The starting design is an antibody Fv, made of a VH and a VL domain, modelled against bL21, a protein of the large bacterial ribosomal subunit.

Target sequence: MLAVIELGGNQFTVKVGDVIDVKKQDKEVNATITTQALLISDEEGKDTKVGTPTIGGSKVELKVLEQLKGEKVRVFKMKSKKRHMKNRGFRPHITKLEILSIA

Starting design: VH: EVQLVESGGGLVQPGGSLRLSCAASGFTLSNKSMHWVRQAPGKGLEWVAYIRANTGRIDYADSVKGRFTISADTSKNTAYLQMNSLRAEDTAVYYCAREYTVINSPAAGGFDYWGQGTLVTVSS VL: DIQMTQSPSSLSASVGDRVTITCRASQDKYASKAWYQQKPGKAPKLLIYSADKLQSGVPSRFSGSGSGTDFTLTISSLQPEDFATYYCQQQYGNRSTFGQGTKVEIK

Structure prediction before any mutation:
């Protein structure tokens, strides 16, 4: 069984036991996230349910495995090559999640 | 009511093997993150192993990796710890514990239910 | 792996005293933090989860605080039944580390 879910503004096709990296979720490590699926299907595509936009009554549970700061990303304005202290870099916060169940 | 009951402890010689069982009741074991934690006599708690049977996810403490194998039998609602190549330092009370799921909260739980433990003694 | 240092290793106090136990992690991994009480011959009992949240059925004299690498358990007014060993815990991913314990003796 697989599902499509949306977290942090992105979609993910997942199965139970998958690990995904998403934009920051405001949960501590080992906390559970619950969301509805956009789509649920068997792996062969024979039995597919599609949400409008989500499937009512569906439940995908995820566990927070890790809260990570990503690699530093340098953000520059188009017309400036000078490094600024206010522009010390941006590290996107990544939340690592494990798919616990799809129902 | 939630209960966890360990069994299978006993006296074994160094290099020997034992299998511990953790029988669960009052919940479906495969839907929970389950742990083994041990405590040597007069010592503190040491985490040993993790399983979540429905995901197939398993992890071990470095001190036991390669010697211990955690598993579950979902039809019996039971987790197991197969302990091979036992050493004197493996002498401990072995607990199984359930990780708590906090509903409607950004918070994670600790281990809310523990068994009463089973004693493993590794001695000549 | 995260190392956990708990202090003190033991203490002796009178009924009614305020007791504070401190735990320090070697790294801040955003790990969830818990405290357990263990009495002789018994399994550990969860007291505090998520650093400062009281488990159901635990007396309100127990409280937790702290963030990052340092966190504490406080017993505001020690009672005779609080004689026990206390352990801190961090969970990181599917792994856990416990502190070495603090034995609390009642005078």
């Amino acid at each position: 069984m697989l599902a499509v879910i949306e977290l942090g503004g992105n979609q993910f096709t997942v199965k139970v036991g998958d690990v995904i990296d998403v934009k920051k979720q405001d949960k501590e490590v080992n906390a559970t996230i619950t969301t509805q699926a956009l789509l649920i299907s068997d792996e062969e595509g024979k039995d597919t349910k599609v949400g409008t936009p989500t499937i009512g009554g569906s439940k995908v549970e995820l566990k927070v495995l890790e809260q990570l700061k990503g690699e530093k990303v340098r953000v520059f304005k188009m017309k400036s090559k000078k490094r600024h202290m206010k522009n010390r870099g941006f590290r996107p916060h990544i939340t690592k999640l494990e798919i616990l169940s799809i129902a | 009511e939630v209960q966890l009951v360990e069994s299978g402890g006993g006296l074994v010689q160094p290099g020997g093997s034992l299998r511990l069982s953790c029988a669960a009741s009052g919940f479906t074991l495969s839907n929970k993150s389950m742990h083994w934690v041990r405590q040597a006599p007069g010592k503190g708690l040491e985490w040993v192993a993790y399983i979540r049977a429905n995901t197939g996810r398993i992890d071990y403490a470095d001190s036991v990796k390669g010697r211990f194998t955690i598993s579950a039998d979902t039809s019996k609602n039971t987790a197991y710890l197969q302990m091979n190549s036992l050493r004197a330092e493996d002498t401990a009370v072995y607990y199984c514990a359930r990780e708590y799921t906090v509903i409607n909260s950004p918070a994670a739980g600790g281990f809310d239910y523990w068994g009463q433990g089973t004693l493993v003694t590794v001695s000549s | 792996d995260i190392q956990m240092t708990q202090s003190p290793s033991s203490l002796s106090a009178s009924v009614g005293d305020r007791v504070t136990i401190t735990c320090r992690a070697s790294q801040d991994k955003y790990a969830s933090k818990a405290w357990y009480q263990q009495k002789p011959g018994k399994a550990p009992k969860l007291l505090i989860y998520s650093a400062d949240k009281l488990q159901s059925g635990v007396p309100s004299r127990f409280s937790g605080s702290g963030s990052g690498t340092d966190f504490t358990l406080t017993i505001s007014s020690l009672q005779p039944e609080d004689f026990a060993t206390y352990y801190c815990q961090q969970q990181y991913g599917n792994r856990s580390t416990f502190g070495q314990g603090t034995k609390v003796e009642i005078k």

Residues are numbered sequentially along each chain, and those marked VH or VL are the antibody's. CDR-H2 lies against target strand residues Gly17, Glu98 and Leu100. CDR-H3 follows the target from the loop at Lys27 and Glu28 into the strand at Asn30 and Ala31, and forms a salt bridge with target Lys63. The VL loops meet target Glu28, Asn30, Lys63 and the stretch from Leu65 to Gln67.

Every structure and outcome here is computed, and none has been confirmed by experiment. Each design is compared with the baseline, the best design up to that point.

## Design 1: VH Tyr50→Arg

VH Tyr50, in CDR-H2, grazes target Lys63 and Glu98. Is the Tyr50→Arg variant a stronger or weaker binder than the baseline?

Prediction: Much weaker. The antibody no longer settles into a reliable pose. Arginine might have paired with Glu98, but it also brings a positive charge near Lys63 and removes an aromatic ring, and either could be costly.

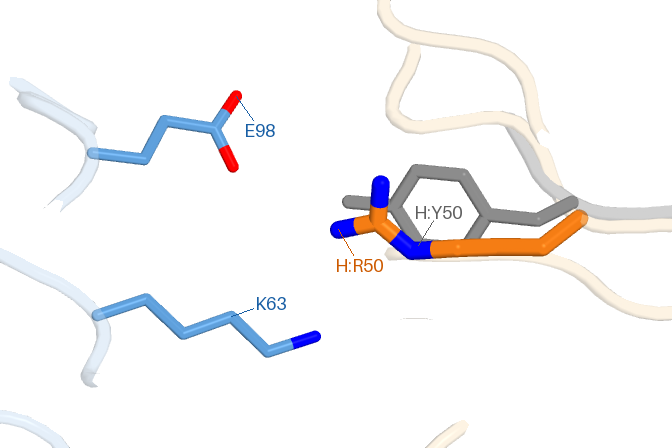
VH Tyr50→Arg beside target Lys63 and Glu98, with the old side chain gray, the new one orange and target residues blue. In every panel, a dashed line is a polar contact in that particular model; the text follows the consensus of the predictions, so the two can differ.

## Design 2: VH Ala108→Gly

VH Ala108, in CDR-H3, hydrogen-bonds through its backbone to target Glu28 and nestles against Glu28, Asn30 and Ala31. Does Ala108→Gly tend to improve or spoil binding?

Prediction: It tends to spoil it badly, leaving the binding position uncertain. Glycine removes the methyl group and frees the backbone, which this version of the loop may be unable to afford.

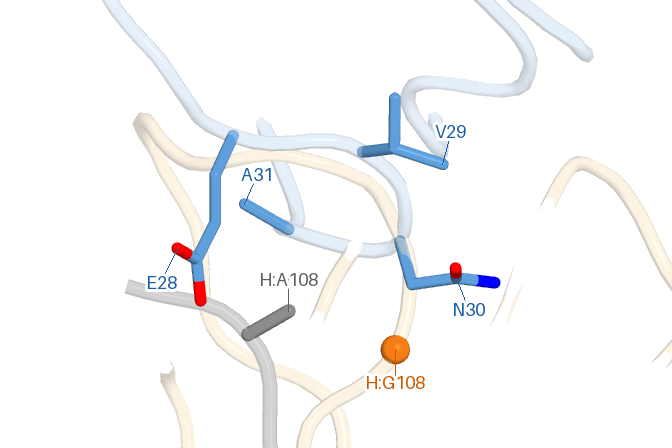
VH Ala108→Gly, laid onto the earlier design's pose, with target Glu28, Val29, Asn30 and Ala31.

## Design 3: VH Tyr50→Phe

This mutation keeps the ring of VH Tyr50, which lightly contacts target Lys63 and Glu98, and removes only the hydroxyl. Does Tyr50→Phe help, hurt or make no difference?

Prediction: It hurts, though less than arginine does, and again no dependable pose emerges. Together the two variants suggest that both ring and hydroxyl matter, the hydroxyl perhaps as a partner for the charged target residues nearby.

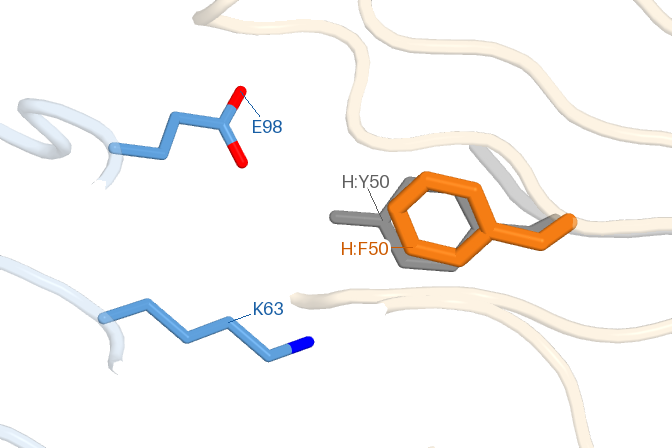
VH Tyr50→Phe with target Lys63 and Glu98.

## Design 4: VL Tyr30→Leu

VL Tyr30, in CDR-L1, rests against target Gln67. Would you expect Tyr30→Leu to destabilise the complex?

Prediction: No, stability likely stays about the same. Leucine also rests on Gln67, so an aromatic ring seems unnecessary for this contact. Elsewhere, VH Ser105 loses its backbone hydrogen bond to target Lys27. The baseline keeps tyrosine.

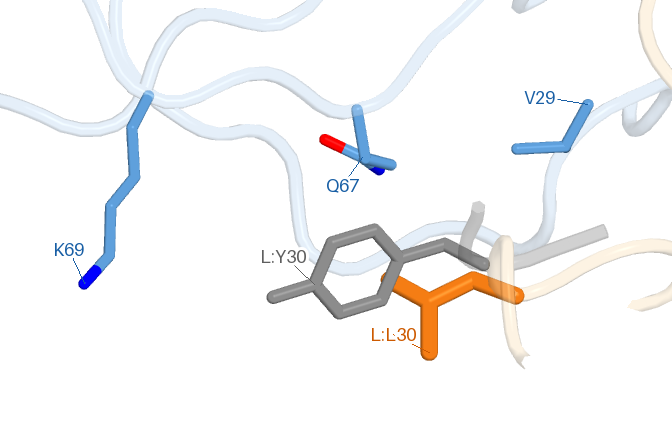
VL Tyr30→Leu with target Val29, Gln67 and Lys69.

## Design 5: VL Tyr92→Asn

VL Tyr92, in CDR-L3, hydrogen-bonds to target Glu66. Does Tyr92→Asn make a stronger or weaker binder?

Prediction: Far weaker, with no convincing placement on the target. Asparagine can donate hydrogen bonds too, but it probably lacks the reach and broad surface that tyrosine supplies here.

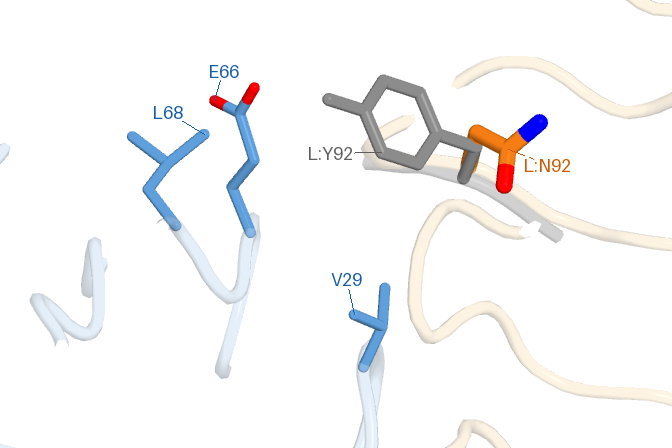
VL Tyr92→Asn, laid onto the earlier design's pose, with target Val29, Glu66 and Leu68.

## Design 6: VH Pro106→Asp

VH Pro106, in CDR-H3, leans on target Lys27 and shares a backbone-to-backbone hydrogen bond with Glu28. Is Pro106→Asp likely to improve binding or spoil it?

Prediction: It is likely to improve it. Aspartate still lies against Lys27 and now forms a salt bridge with it, although the backbone bond to Glu28 is not seen in this model. VL Tyr92 also gains packing against target Val29. Offering an opposite charge to the loop lysine is a plausible source of the gain. This design becomes the baseline.

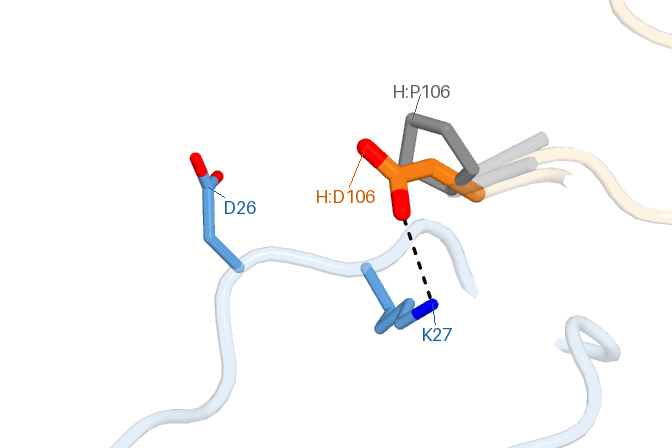
VH Pro106→Asp with target Asp26 and Lys27.

## Design 7: VH Ile103→Thr

VH Ile103 belongs to CDR-H3 but makes no lasting contact with the target. How would you rate Ile103→Thr: helpful, harmful or neutral?

Prediction: Neutral. Threonine finds no steady partner either, which probably explains why the added polarity matters so little. Isoleucine stays.

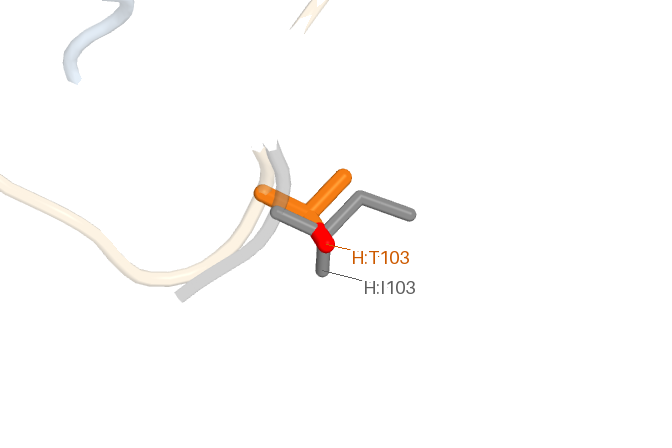
VH Ile103→Thr, with no target residue close enough to be drawn.

## Design 8: VH Asn54→Ile

VH Asn54, in CDR-H2, hydrogen-bonds to the backbone of target Leu100. Would Asn54→Ile destabilise the complex?

Prediction: Yes, it is likely destabilised a great deal. Isoleucine only brushes target Val16 and Leu100, and a new hydrogen bond from VH Thr55 to target Glu98 does not compensate. Although the neighbouring side chains are hydrophobic, the strand's backbone appears to need a polar partner.

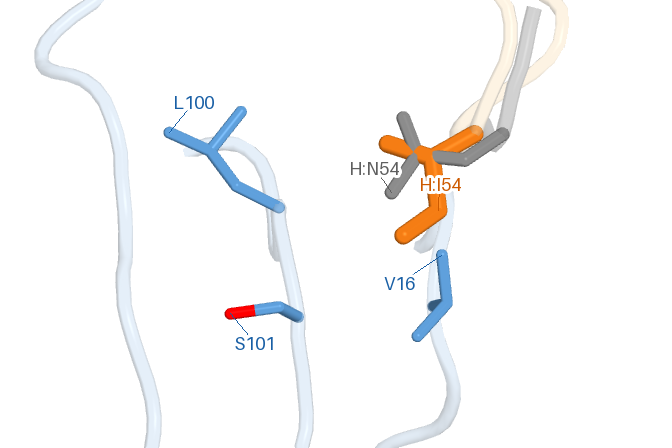
VH Asn54→Ile with target Val16, Leu100 and Ser101.

## Design 9: VL Ser50→Asn

VL Ser50, in CDR-L2, hydrogen-bonds to target Glu28. Is the Ser50→Asn variant stronger or weaker than the baseline?

Prediction: Much weaker, and its position on the target is poorly defined. Both residues are polar, so size and geometry are the likely issue: a short hydroxyl may fit beside Glu28 where a larger amide cannot.

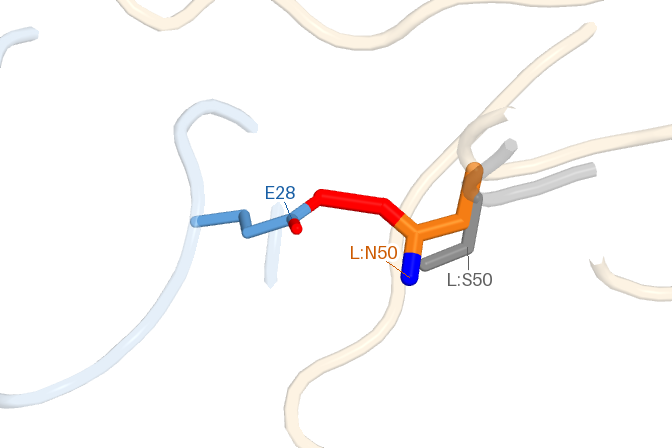
VL Ser50→Asn with target Glu28.

## Design 10: VL Asn94→Val

VL Asn94, in CDR-L3, hydrogen-bonds to target Lys63. Does Asn94→Val tend to improve or spoil binding?

Prediction: It seems to do neither. Valine only skims target Lys63 and Leu65, but VH Ser33 now hydrogen-bonds to Lys63, and VH Thr55 both packs against and hydrogen-bonds to target Glu98. Meanwhile VH Arg57 loses its bond to the backbone of target Gly17. Gains and losses may roughly cancel, and the baseline is unchanged.

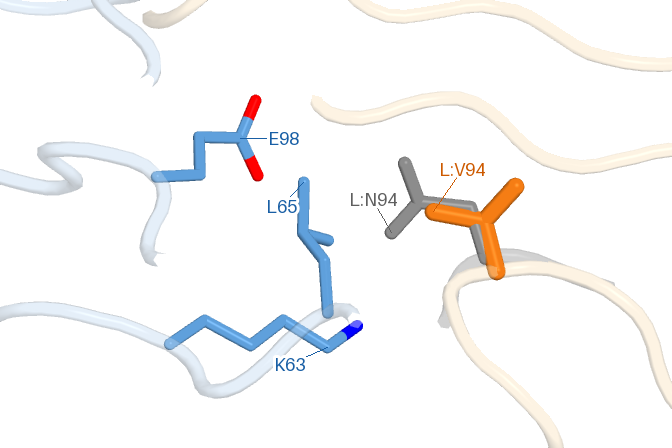
VL Asn94→Val with target Lys63, Leu65 and Glu98.

## Design 11: VH Ala108→Phe

In the present baseline, VH Ala108 sits against target Glu28 and Asn30, its backbone bonded to Glu28. Does Ala108→Phe help, hurt or change nothing?

Prediction: It hurts severely. Phenylalanine packs against target Asn30 and Ala31 but gives up Glu28, and VL Gly93 loses its backbone hydrogen bond to Asn30. VH Thr55 gains some packing on target Glu98. The ring is probably too bulky to let the neighbouring backbone bonds form.

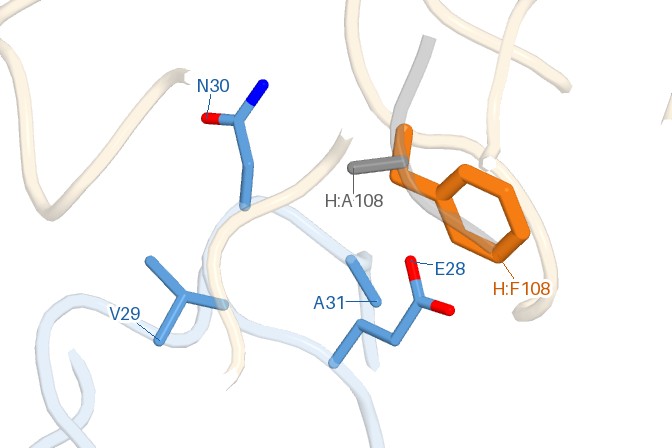
VH Ala108→Phe with target Glu28, Val29, Asn30 and Ala31.

## Design 12: VL Gln91→Arg

VL Gln91, in CDR-L3, makes glancing contact with target Val29 and Asn30. Would you expect Gln91→Arg to destabilise the complex?

Prediction: Yes, probably by a large margin, and no reliable pose remains. The slight original contacts do not explain such a loss. A long, charged side chain may be hard to accommodate where CDR-L3 approaches the target.

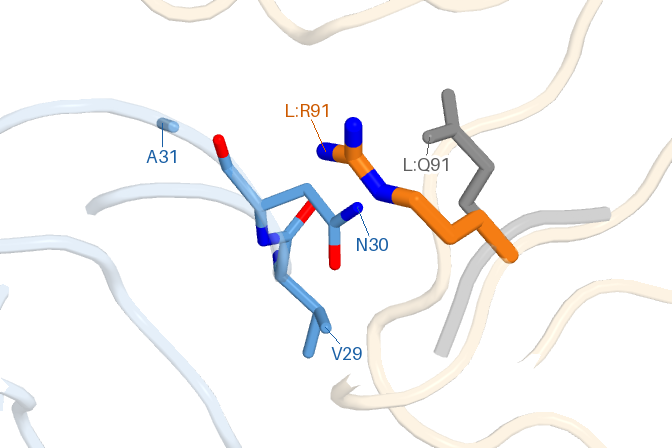
VL Gln91→Arg, laid onto the earlier design's pose, with target Val29, Asn30 and Ala31.

## Design 13: VL Ala31→Thr

VL Ala31, in CDR-L1, just reaches target Val29. Does Ala31→Thr give a stronger or weaker binder?

Prediction: Neither, it is about on par with the baseline. Threonine touches Val29 just as lightly. VL Ser32 gains a hydrogen bond to target Glu28 while VL Tyr92 loses its packing on Val29, perhaps an even trade. Alanine is retained.

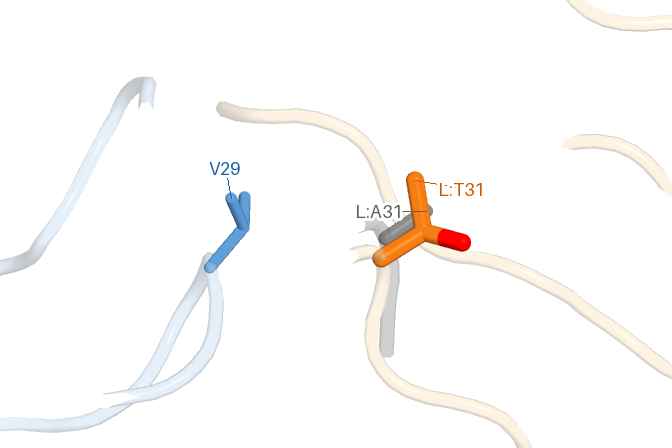
VL Ala31→Thr with target Val29.

## Design 14: VH Ser33→Ile

VH Ser33, in CDR-H1, has only marginal contact with target Lys63. Will Ser33→Ile improve or spoil binding?

Prediction: It tends to spoil it. Isoleucine stays marginal to Lys63, but contacts shift elsewhere. VH Arg52 gains a salt bridge with target Glu98, VH Ser105 a backbone bond with target Thr32, and VL Gln91 a hydrogen bond to target Asn30. Against that, VH Thr55 comes off target Leu100, and VH Ala108 loses both its bond and its packing with target Glu28. The larger side chain may nudge the antibody away from contacts that matter more than those it gains.

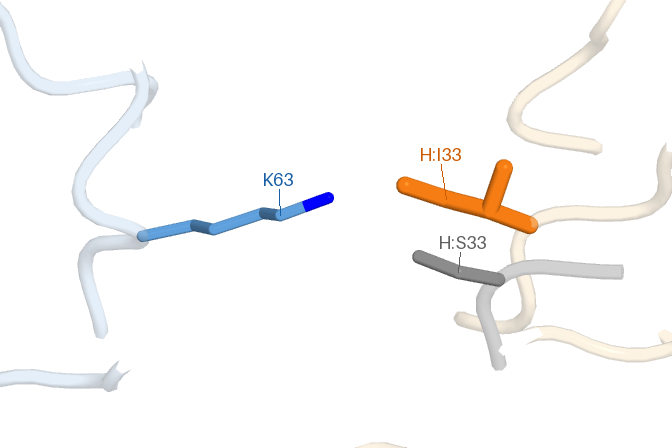
VH Ser33→Ile with target Lys63.

## Design 15: VL Asn94→Thr

The baseline still has VL Asn94 and its hydrogen bond to target Lys63. Is Asn94→Thr helpful, harmful or neutral?

Prediction: Helpful. Threonine itself has no steady contact with the target. As with valine, VH Ser33 takes up the bond to Lys63, and VH Thr55 packs against and hydrogen-bonds to target Glu98. This time, however, VH Arg57 keeps its bond to target Gly17, which may explain why threonine fares better than the similarly shaped valine. The benefit appears indirect. This design, carrying VH Pro106→Asp/VL Asn94→Thr, becomes the baseline.

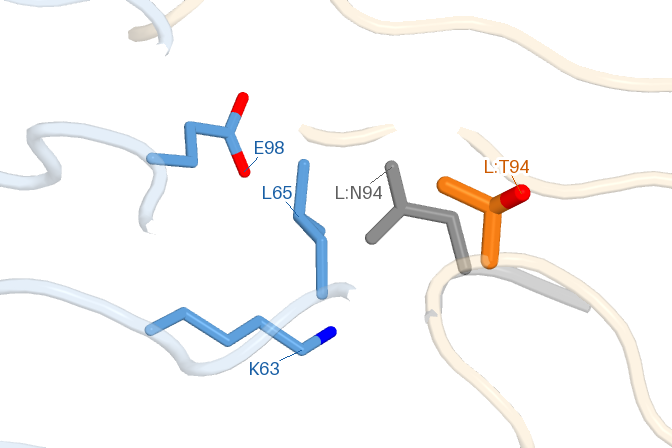
VL Asn94→Thr with target Lys63, Leu65 and Glu98.

## Design 16: VH Ala108→Gly

The mutation from Design 2 now meets a different baseline, in which VH Ala108 bonds through its backbone to target Glu28 and lies against Glu28 and Asn30. Would Ala108→Gly destabilise this complex?

Prediction: No, stability likely stays about the same. Glycine loses the packing but keeps the backbone bond. The two mutations adopted since Design 2 may make the methyl group dispensable, though neither can be credited alone. A mutation's effect can depend on the rest of the design. The baseline keeps alanine.

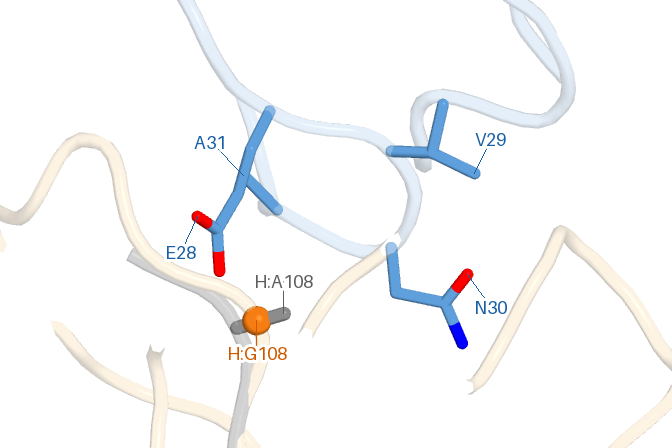
VH Ala108→Gly with target Glu28, Val29, Asn30 and Ala31.

## Design 17: VH Asn104→Asp

VH Asn104, in CDR-H3, has no persistent contact with the target. Is the Asn104→Asp variant a stronger or weaker binder?

Prediction: Neither, it roughly matches the baseline and is not adopted. Unlike the aspartate at VH position 106, this one finds no partner, suggesting that a negative charge helps only where it can meet a positive one.

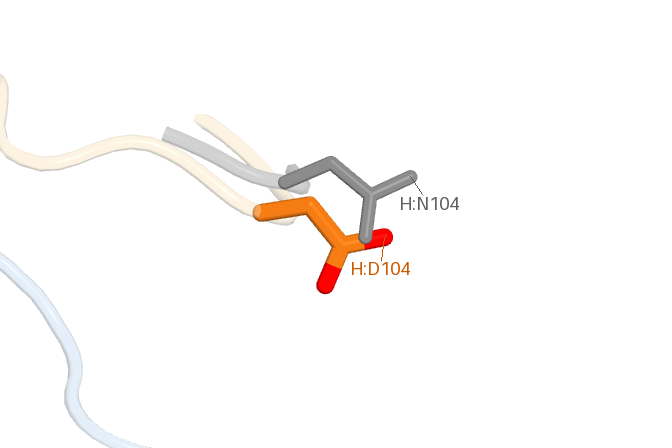
VH Asn104→Asp, with no target residue near enough to be drawn.

## The resulting antibody

The best design overall is Design 15, VH Pro106→Asp/VL Asn94→Thr. It is predicted to bind far better than the starting design, with moderate confidence in the modelled interface.

Final design: VH: EVQLVESGGGLVQPGGSLRLSCAASGFTLSNKSMHWVRQAPGKGLEWVAYIRANTGRIDYADSVKGRFTISADTSKNTAYLQMNSLRAEDTAVYYCAREYTVINSDAAGGFDYWGQGTLVTVSS VL: DIQMTQSPSSLSASVGDRVTITCRASQDKYASKAWYQQKPGKAPKLLIYSADKLQSGVPSRFSGSGSGTDFTLTISSLQPEDFATYYCQQQYGTRSTFGQGTKVEIK

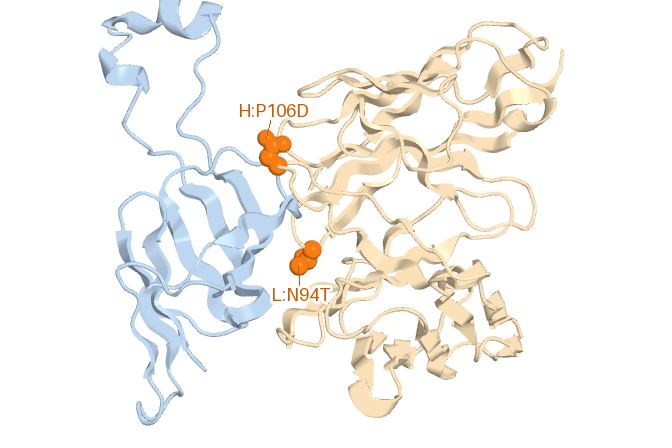
The whole final complex, with the target pale blue, the antibody pale orange and the side chains that differ from the start as orange spheres.

## What this target wants

The predictions favor surrounding target Lys63 with polar and acidic partners: in the final model, VH Ser33 and VH Tyr50 hydrogen-bond to it and VH Glu99 forms a salt bridge. Threonine is preferred at nearby VL position 94, apparently for the contacts it permits elsewhere. Along target Gly17, Glu98 and Leu100, CDR-H2 combines packing by VH Arg52 and Thr55, a salt bridge from VH Arg57, and hydrogen bonds to the target backbone, for which VH position 54 seems to need a polar side chain.

From target Lys27 to Asn30, the predictions favor a close fit rich in backbone hydrogen bonds, with small residues at VH position 108 and VL position 50. Aspartate is favored at VH position 106, although the final model shows it packing on Lys27 and bonding to the Glu28 backbone without the earlier salt bridge. VL Tyr92 also seems worth keeping, even though it makes no firm contact in that model.

The changes predicted to cost binding are added bulk at VH positions 33 and 108 or VL position 50, arginine at VH position 50 or VL position 91, and removal of the polar groups of VH Tyr50 and Asn54. VH positions 103 and 104 and VL positions 30 and 31 tolerate the mutations tried, with no clear predicted gain.